# Mutating a nanobody against an Mth938 domain-containing protein

The starting design is a 118-residue nanobody (VHH) that meets its target, an Mth938 domain-containing protein from Hippocampus comes, with all three CDR loops and part of its framework.

Target: MSSPEIVSLSWGRMAVKGAPSPYKDCKVWPGGSRAWDWRETGTEHRPGVQVADVQEVLDKGVDLLLIGRGMNMALQVPPSTVERVTATGVQVRVLQTEAAVAEYNRLARGGANVGGVFHSTC

Starting design: EVQLVESGGGLVQPGGSLRLSCAASDYTSSIFIMGWYRQAPGKGREFVAAITYDGSTHYADSVKGRFTISRDNSKNTVYLQMNSLRAEDTAVYYCAAETESDGSELYWGQGTQVTVSS

The two are predicted to dock like this:
């Protein structure tokens, strides 16, 4: 299964190849994507992304996880979240969301086993 | 739940100006972003402009230099000053907000029609 391309990004809107409609925030993995709903895990901008937010992507067996922390980088990503993910052998890159999407797409086009979670507003 | 009410839409000639307003109410949680989106008939909703909690402003390339987003001192009302209007700016303009407590969702106003026609 290949990682789907993120075909467009603007404030509050992300289109992923193969998805029936665009997302505000999304999770992507080899063979799929869905909306990232922070209410499922209780996540807020502060203290930020939890392991629970990324676990579904990790369970797909990705080698590399991209976290897009917002267009204005207001979404925090605690060092403890990064450490817990990397302890499983998965590389993590945390970037501003435009940069994260660009890097994700480059890696996906190159055939990397990459997934991510992306926040398309602050 | 935050309520957003747009106003200021209307009919204007090409080259003209219009100022949109969006007032937020029922705001028991902080607003991280307020902004404007627009949707022309048969097209998807597109980003126009946003102002963030720290005061920074962001614009779509298609409106840069013509539109200006601003906010009142209370931070409950945002404005979109639209200058040098063109036919392609014709759309329903929606105010949107993201709150601190629910960052994965945007809240939307009902929309206000802007028509640029000679």
């Amino acid at each position: 299964m290949s990682s789907p391309e993120i075909v467009s990004l603007s404030w509050g809107r992300m289109a992923v190849k193969g998805a029936p409609s665009p997302y505000k925030d999304c999770k992507v993995w080899p063979g799929g994507s869905r909306a990232w709903d922070w209410r499922e895990t209780g996540t807020e901008h502060r203290p930020g992304v939890q392991v629970a937010d990324v676990q579904e992507v990790l369970d797909k067996g990705v080698d590399l996880l991209l976290i897009g922390r917002g267009m204005n980088m207001a979404l925090q990503v605690p060092p403890s979240t990064v450490e817990r993910v990397t302890a499983t052998g998965v590389q993590v890159r945390v970037l501003q969301t435009e940069a994260a999407v660009a890097e994700y797409n480059r890696l996906a086009r190159g055939g990397a086993n990459v997934g991510g979670v992306f926040h398309s507003t602050c | 739940e935050v309520q957003l009410v747009e106003s200021g839409g209307g009919l204007v000639q090409p080259g003209g100006s219009l100022r949109l307003s969006c007032a937020a109410s029922d705001y028991t949680s902080s607003i991280f972003i307020m902004g404007w989106y627009r949707q022309a008939p048969g097209k998807g909703r597109e980003f126009v402009a946003a102002i963030t909690y720290d005061g920074s402003t962001h614009y779509a390339d298609s409106v840069k230099g013509r539109f200006t987003i601003s906010r009142d001192n209370s931070k409950n009302t945002v404005y979109l000053q639209m200058n040098s209007l063109r036919a392609e700016d014709t759309a329903v303009y929606y105010c949107a907000a993201e709150t601190e407590s629910d960052g994965s969702e945007l809240y939307w106003g009902q929309g206000t029609q802007v028509t640029v026609s000679s």

Numbering runs sequentially along each chain, not by an antibody scheme. The structures and binding effects described here are computed, and none has been measured.

Binder residues I33, Y37, F47, T52 and H58 surround target W11, while binder F32 and Y53 cover target A74 and C122. In CDR3, E98 forms a salt bridge with target K24 and hydrogen bonds with H45 and T121. Further along, the loop reaches target D37, W38 and R39.

## S104Y

This CDR3 mutation is predicted to be tolerated, without a gain. Serine lies against target D37 and W38 and hydrogen-bonds to the W38 backbone. Tyrosine leans on target R39 instead, and binder E105 loses its salt bridge to that arginine. The starting design is kept.

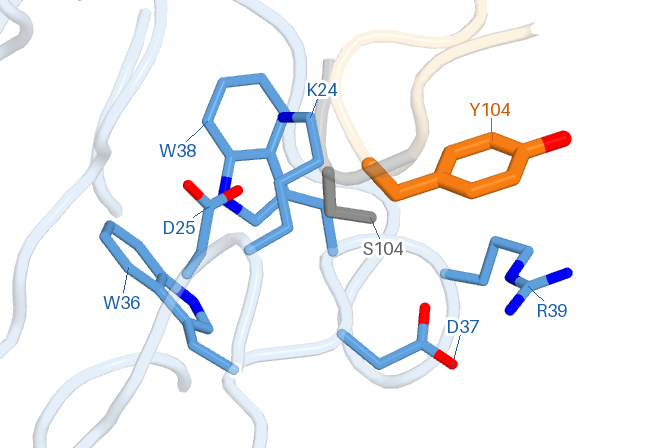
S104Y near target D37, W38 and R39, with the old side chain gray, the new one orange and target residues blue. The close-ups each come from a single predicted structure, whose polar contacts are dashed; the discussion ignores those that don't recur across predictions.

## E98Q

Computed binding drops sharply. Glutamine keeps the length of this CDR3 glutamate but lacks its charge, and the mutant cannot be placed reliably on the target. The carboxylate therefore seems important in the polar site formed by target K24, H45 and T121.

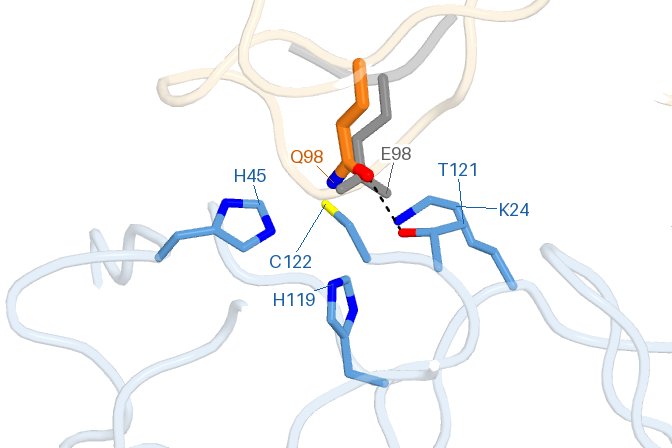
E98Q with target K24, H45, H119, T121 and C122.

## T52S+E98L+G103P+L106F

The combination is predicted to be severely damaging, and its binding mode is uncertain. Leucine cannot make the polar bonds of E98, and proline constrains the backbone where G103 bonds to target K24. Binder T52, against target W11, and L106, against K24, also change, so no single cause is isolated.

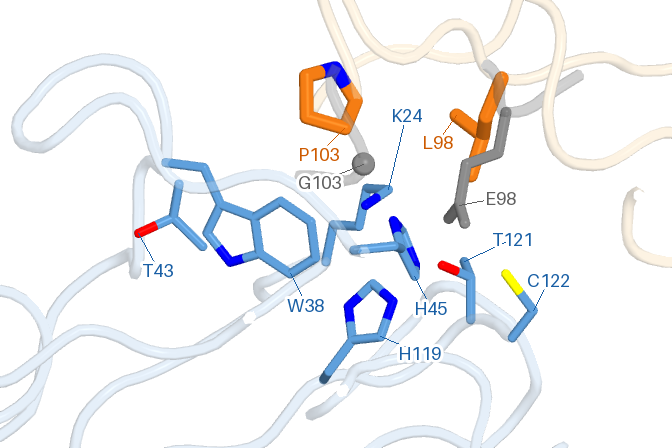
E98L and G103P with target K24, W38, H45 and T121.

## Y53N

This CDR2 mutant underperforms in silico. The tyrosine ring covers target A74 and C122, whereas the smaller asparagine finds no lasting partner. Binder E98 and E105 also lose packing against target H45 and R39, so the cost may extend beyond the ring.

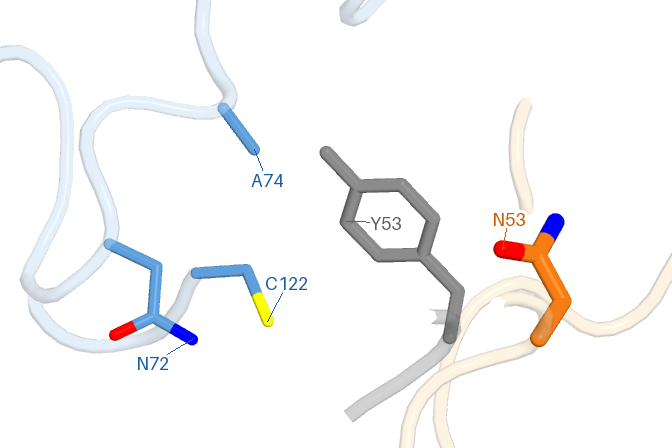
Y53N with target N72, A74 and C122.

## T52A+E100F+G103A+L106I

Computed binding falls steeply, and no trustworthy pose emerges. Binder T52 loses its hydroxyl, G103 loses flexibility and L106 changes shape, while a bulky ring replaces E100 at the edge of target E44 and H45. E98 is retained, so it is evidently not enough on its own.

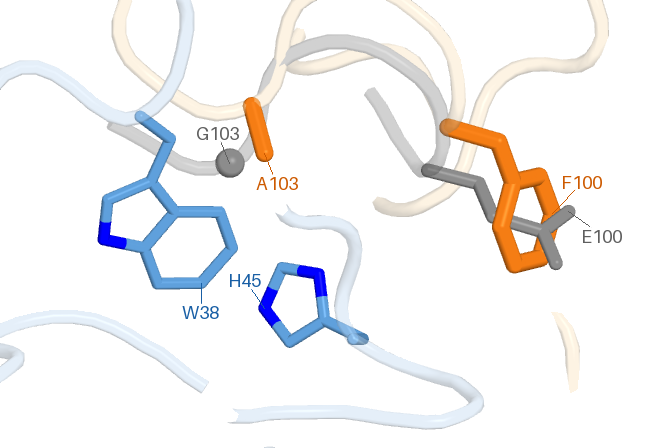
G103A and E100F with target W38 and H45.

## E98N

Asparagine is predicted to be highly damaging, again leaving the placement unresolved. Both shorter than glutamate and neutral, it probably cannot sustain the bonds to target K24, H45 and T121.

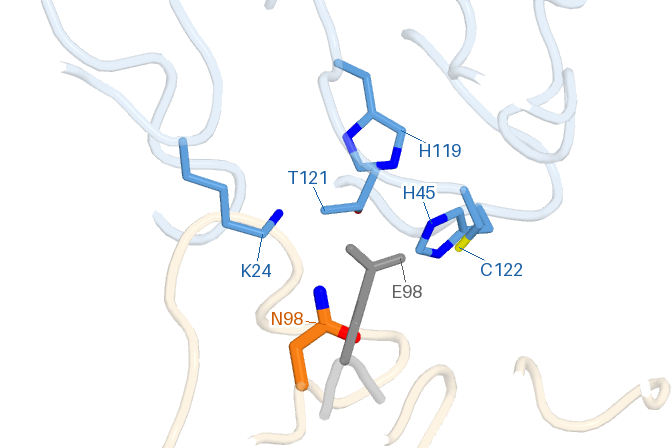
E98N with target K24, H45, H119, T121 and C122.

## D54H

Computed binding goes down. In CDR2, aspartate only grazes target N72, and histidine makes no consistent contact. Binder H58 gains a hydrogen bond to N72 and D102 a salt bridge to target R39, but T52 loses target W11 and Y53 loses A74. The lost packing may outweigh the gains.

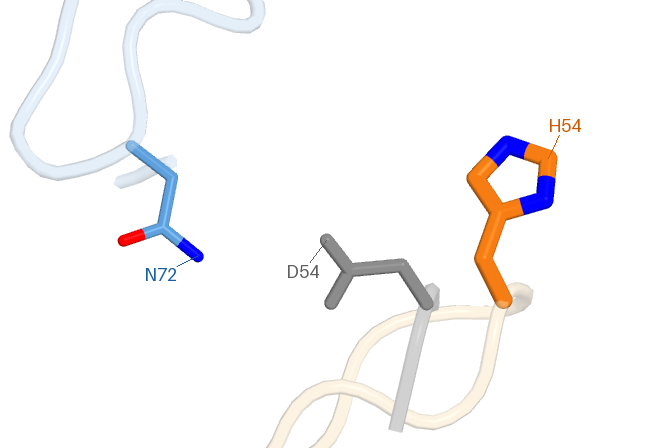
D54H beside target N72.

## D102P

This mutant outperforms the starting design in silico and becomes the best design so far. Aspartate merely brushes target R39, while proline rests against target W38 and forms a backbone-to-backbone hydrogen bond with it. Its rigid ring may hold CDR3 in a suitable shape. Elsewhere, binder A50 takes over from T52 against target W11, and E98 loses its hydrogen bond to target H45.

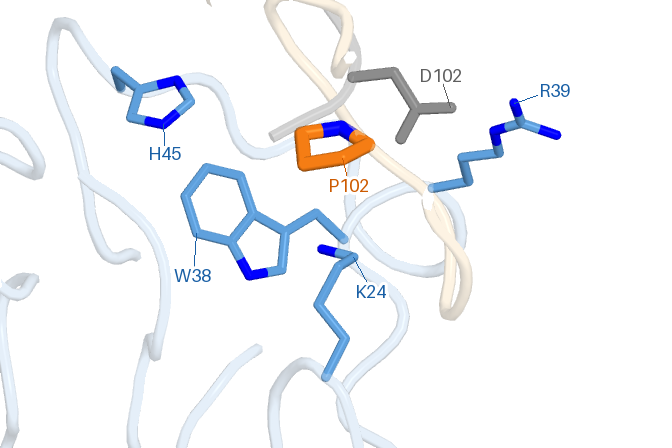
D102P with target K24, W38, R39 and H45.

## H58Y

Added to the P102 design, this CDR2 mutation lowers computed binding. Histidine touches both target W11 and N72, but tyrosine keeps only N72. In these surroundings, the larger ring apparently fits less well beside the tryptophan.

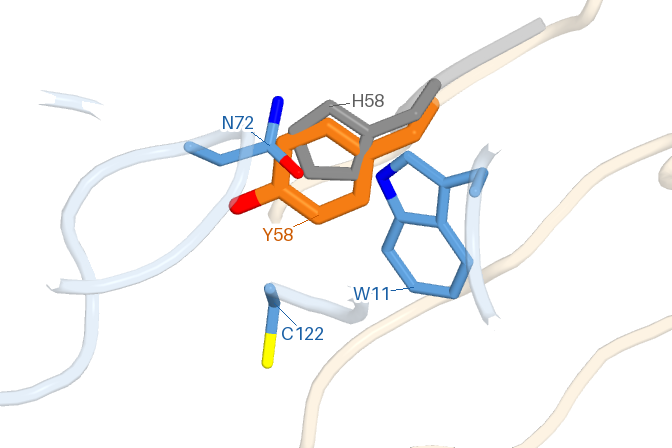
H58Y with target W11, N72 and C122.

## T52S+Y53L+E100D+S104G

The mutant underperforms badly in silico. Binder S52 loosens its contact with target C122, and L53 cannot form the hydrogen bond that tyrosine now makes to target R46. D100 still bonds to target H45, but without the backbone pairing of E100. G104 gains a backbone bond to target K24, yet P102 loses its own to W38. The losses are spread across two loops.

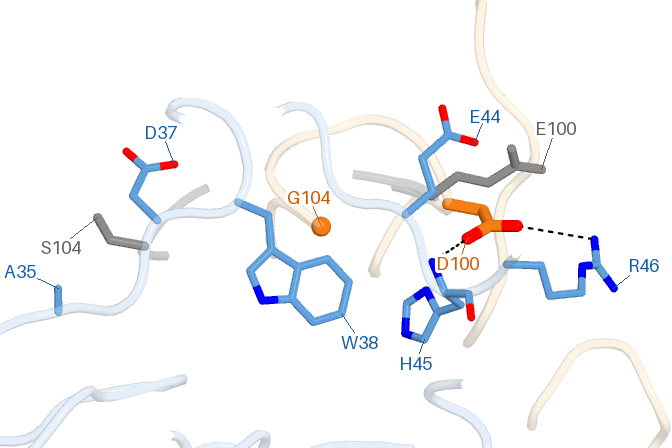
E100D and S104G with target D37, W38, E44, H45 and R46.

## T99L

This CDR3 mutation is predicted to be damaging. Threonine only skims target H45, and leucine has no stable partner. The nanobody repositions, with binder A50 leaving target W11 and H58 leaving N72, although E100 gains a salt bridge to target R46. The effect is probably indirect, through loop shape.

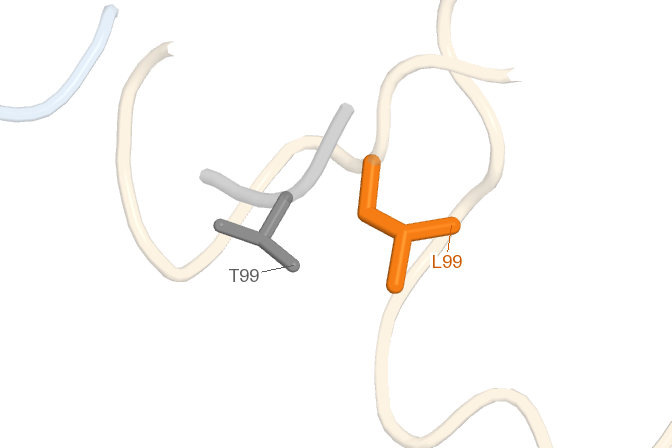
T99L, with no target residue near enough to be drawn.

## Y53A+P102D+G103A+S104A

Computed binding goes down substantially. Binder A53 gives up the bond to target R46. D102 keeps the W38 contacts and pairs with target K24, but sits near the like charge of target D25. A103 and A104 touch target R39 and D37, while the backbone bonds from binder positions 103, 100 and 101 to target K24, H45 and T43 are weakened or lost. Their individual costs cannot be separated.

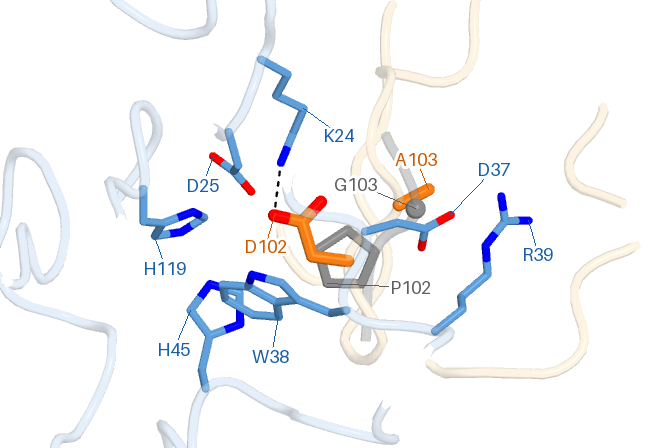
P102D and G103A with target K24, D25, W38 and R39.

## I33M+Y53R+H58Y+E105D

Together these mutations are predicted to be advantageous, giving a new best design so far that still carries P102. Binder Y58 now touches both target W11 and N72, as it did not when introduced alone. M33 keeps target C122 but loses W11, R53 drops the bond to target R46, and D105, like the glutamate before it, only grazes target K24. These contacts do not explain the gain, and no single mutation can be credited.

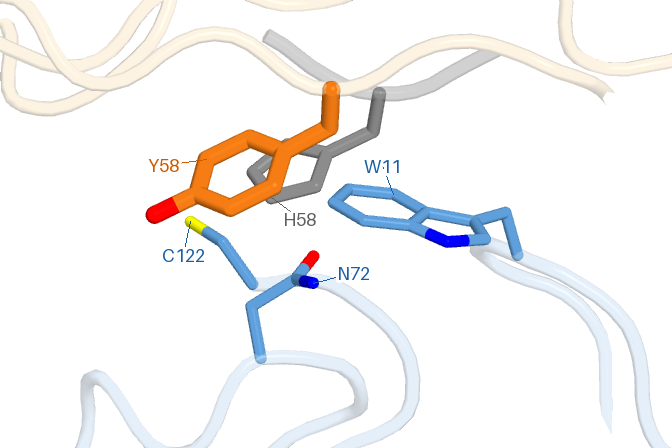
H58Y with target W11, N72 and C122.

## F32L+M33Y+A50L+S104H

This mutant falls far behind in silico. Binder F32 spans target H45, A74 and C122, whereas leucine scarcely reaches H45. Y33 and L50 both meet target W11, and H104 settles against W38. However, the nanobody moves, binder Y37 loses its bond to the W11 backbone, and Y58 loses W11. Crowding around the tryptophan is one possible cause.

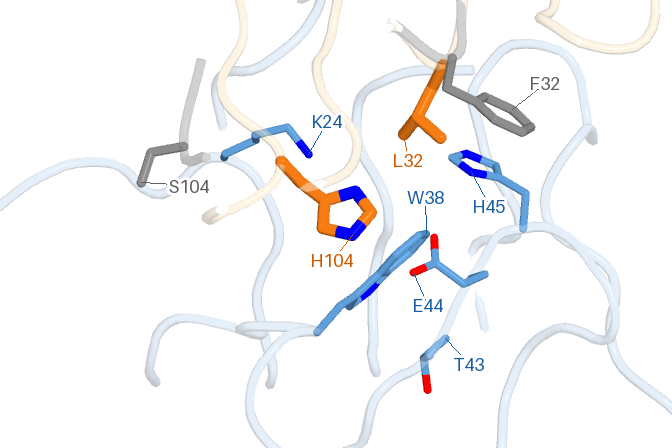
S104H and F32L with target W38 and H45, the old binder overlaid on the new pose.

## M33Y

Alone, this CDR1 mutation also reduces computed binding. Tyrosine keeps methionine's contact with target C122 and adds T121, so lost contacts are not the explanation. A rigid ring may suit this spot less than an aliphatic chain.

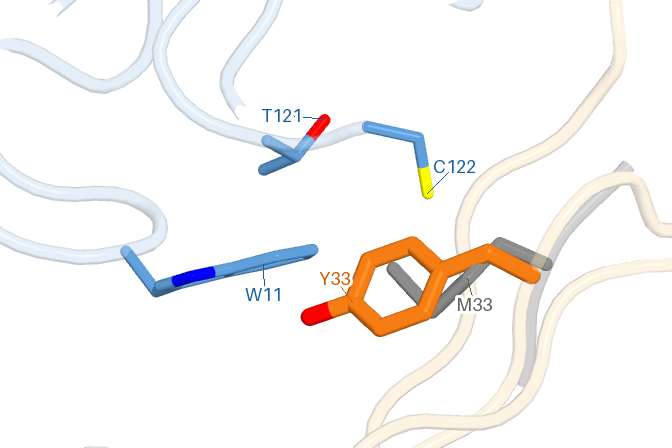
M33Y with target W11, T121 and C122.

## P102D

Computed binding goes up with the original aspartate restored, and this becomes the best design so far. Proline's contacts with target W38 vanish, and aspartate makes no persistent ones. Elsewhere, binder M33 gains target W11, and T52 and Y58 respectively pack against and hydrogen-bond to target N72. Binder E98 loses its salt bridge to target K24. Proline's earlier benefit thus appears to depend on the surrounding sequence.

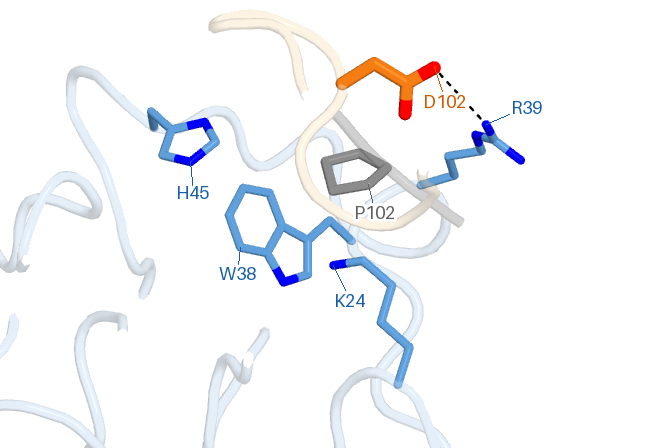
P102D with target K24, W38, R39 and H45.

## E98D

Shortening this side chain is predicted to be very damaging. Glutamate now hydrogen-bonds to target H45, H119, T121 and the C122 backbone. Aspartate keeps only T121 among these and pairs with target K24, while the nanobody settles differently. Together with the neutral replacements, this suggests that the site needs reach as well as charge.

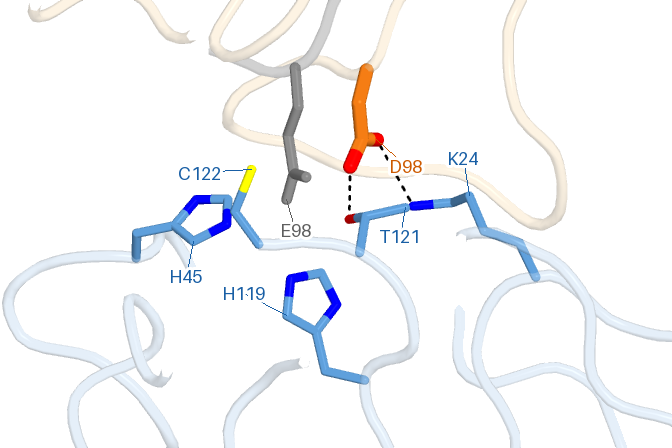
E98D with target K24, H45, H119, T121 and C122.

## S104N

Computed binding is essentially unchanged, so serine stays. Asparagine preserves the contacts with target W38 and adds a hydrogen bond to target D37. Binder T99 and E100, however, lose backbone bonds to target H45, which may cancel the gain.

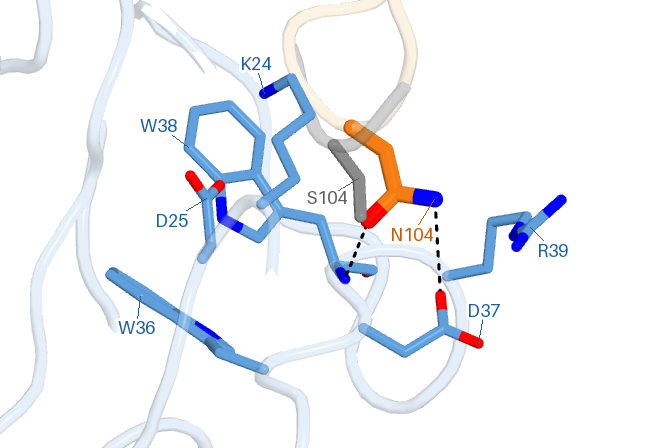
S104N with target D37, W38 and R39.

## The final design

The best design overall carries I33M+Y53R+H58Y+E105D, with position 102 back at aspartate. It far outperforms the starting design in silico, and its interface is predicted with confidence.

Final design: EVQLVESGGGLVQPGGSLRLSCAASDYTSSIFMMGWYRQAPGKGREFVAAITRDGSTYYADSVKGRFTISRDNSKNTVYLQMNSLRAEDTAVYYCAAETESDGSDLYWGQGTQVTVSS

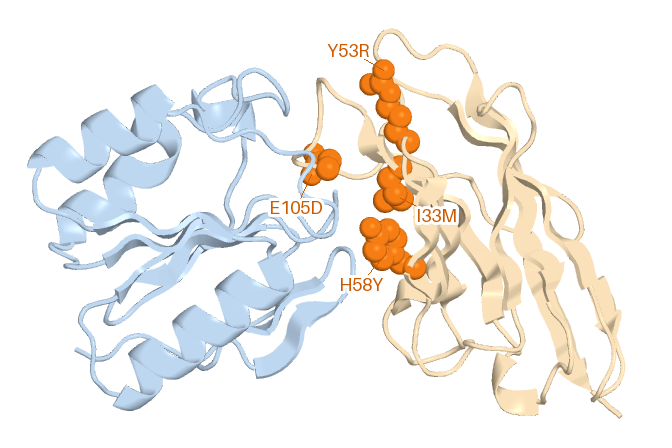
The final complex, with the target pale blue, the binder pale orange and side chains that differ from the start as orange spheres.

## What this target wants from a binder

Above all, the predictions favor glutamate at binder position 98, long and charged enough to engage target H45, H119, T121 and C122. Nearby, the aromatic F32 covers target H45, A74 and C122.

Around target W11, they favor close packing from binder M33, F47, A50, T52 and Y58, with Y37 bonding to the backbone. The hydroxyl-bearing T52 and Y58 also hydrogen-bond to target N72.

The preferred CDR3 sets the backbones of T99 and E100 against target H45, G103 and L106 against K24, and the acidic D105 against R39. Position 104 accepts serine, asparagine or tyrosine.

The predictions argue against neutral or shorter residues at 98, tyrosine at 33, asparagine at 53, histidine at 54 and leucine at 99. Replacing G103 also looks risky, although it is only tested in combinations. Positions 58 and 102 are best judged in context, since their computed effects depend on the rest of the binder.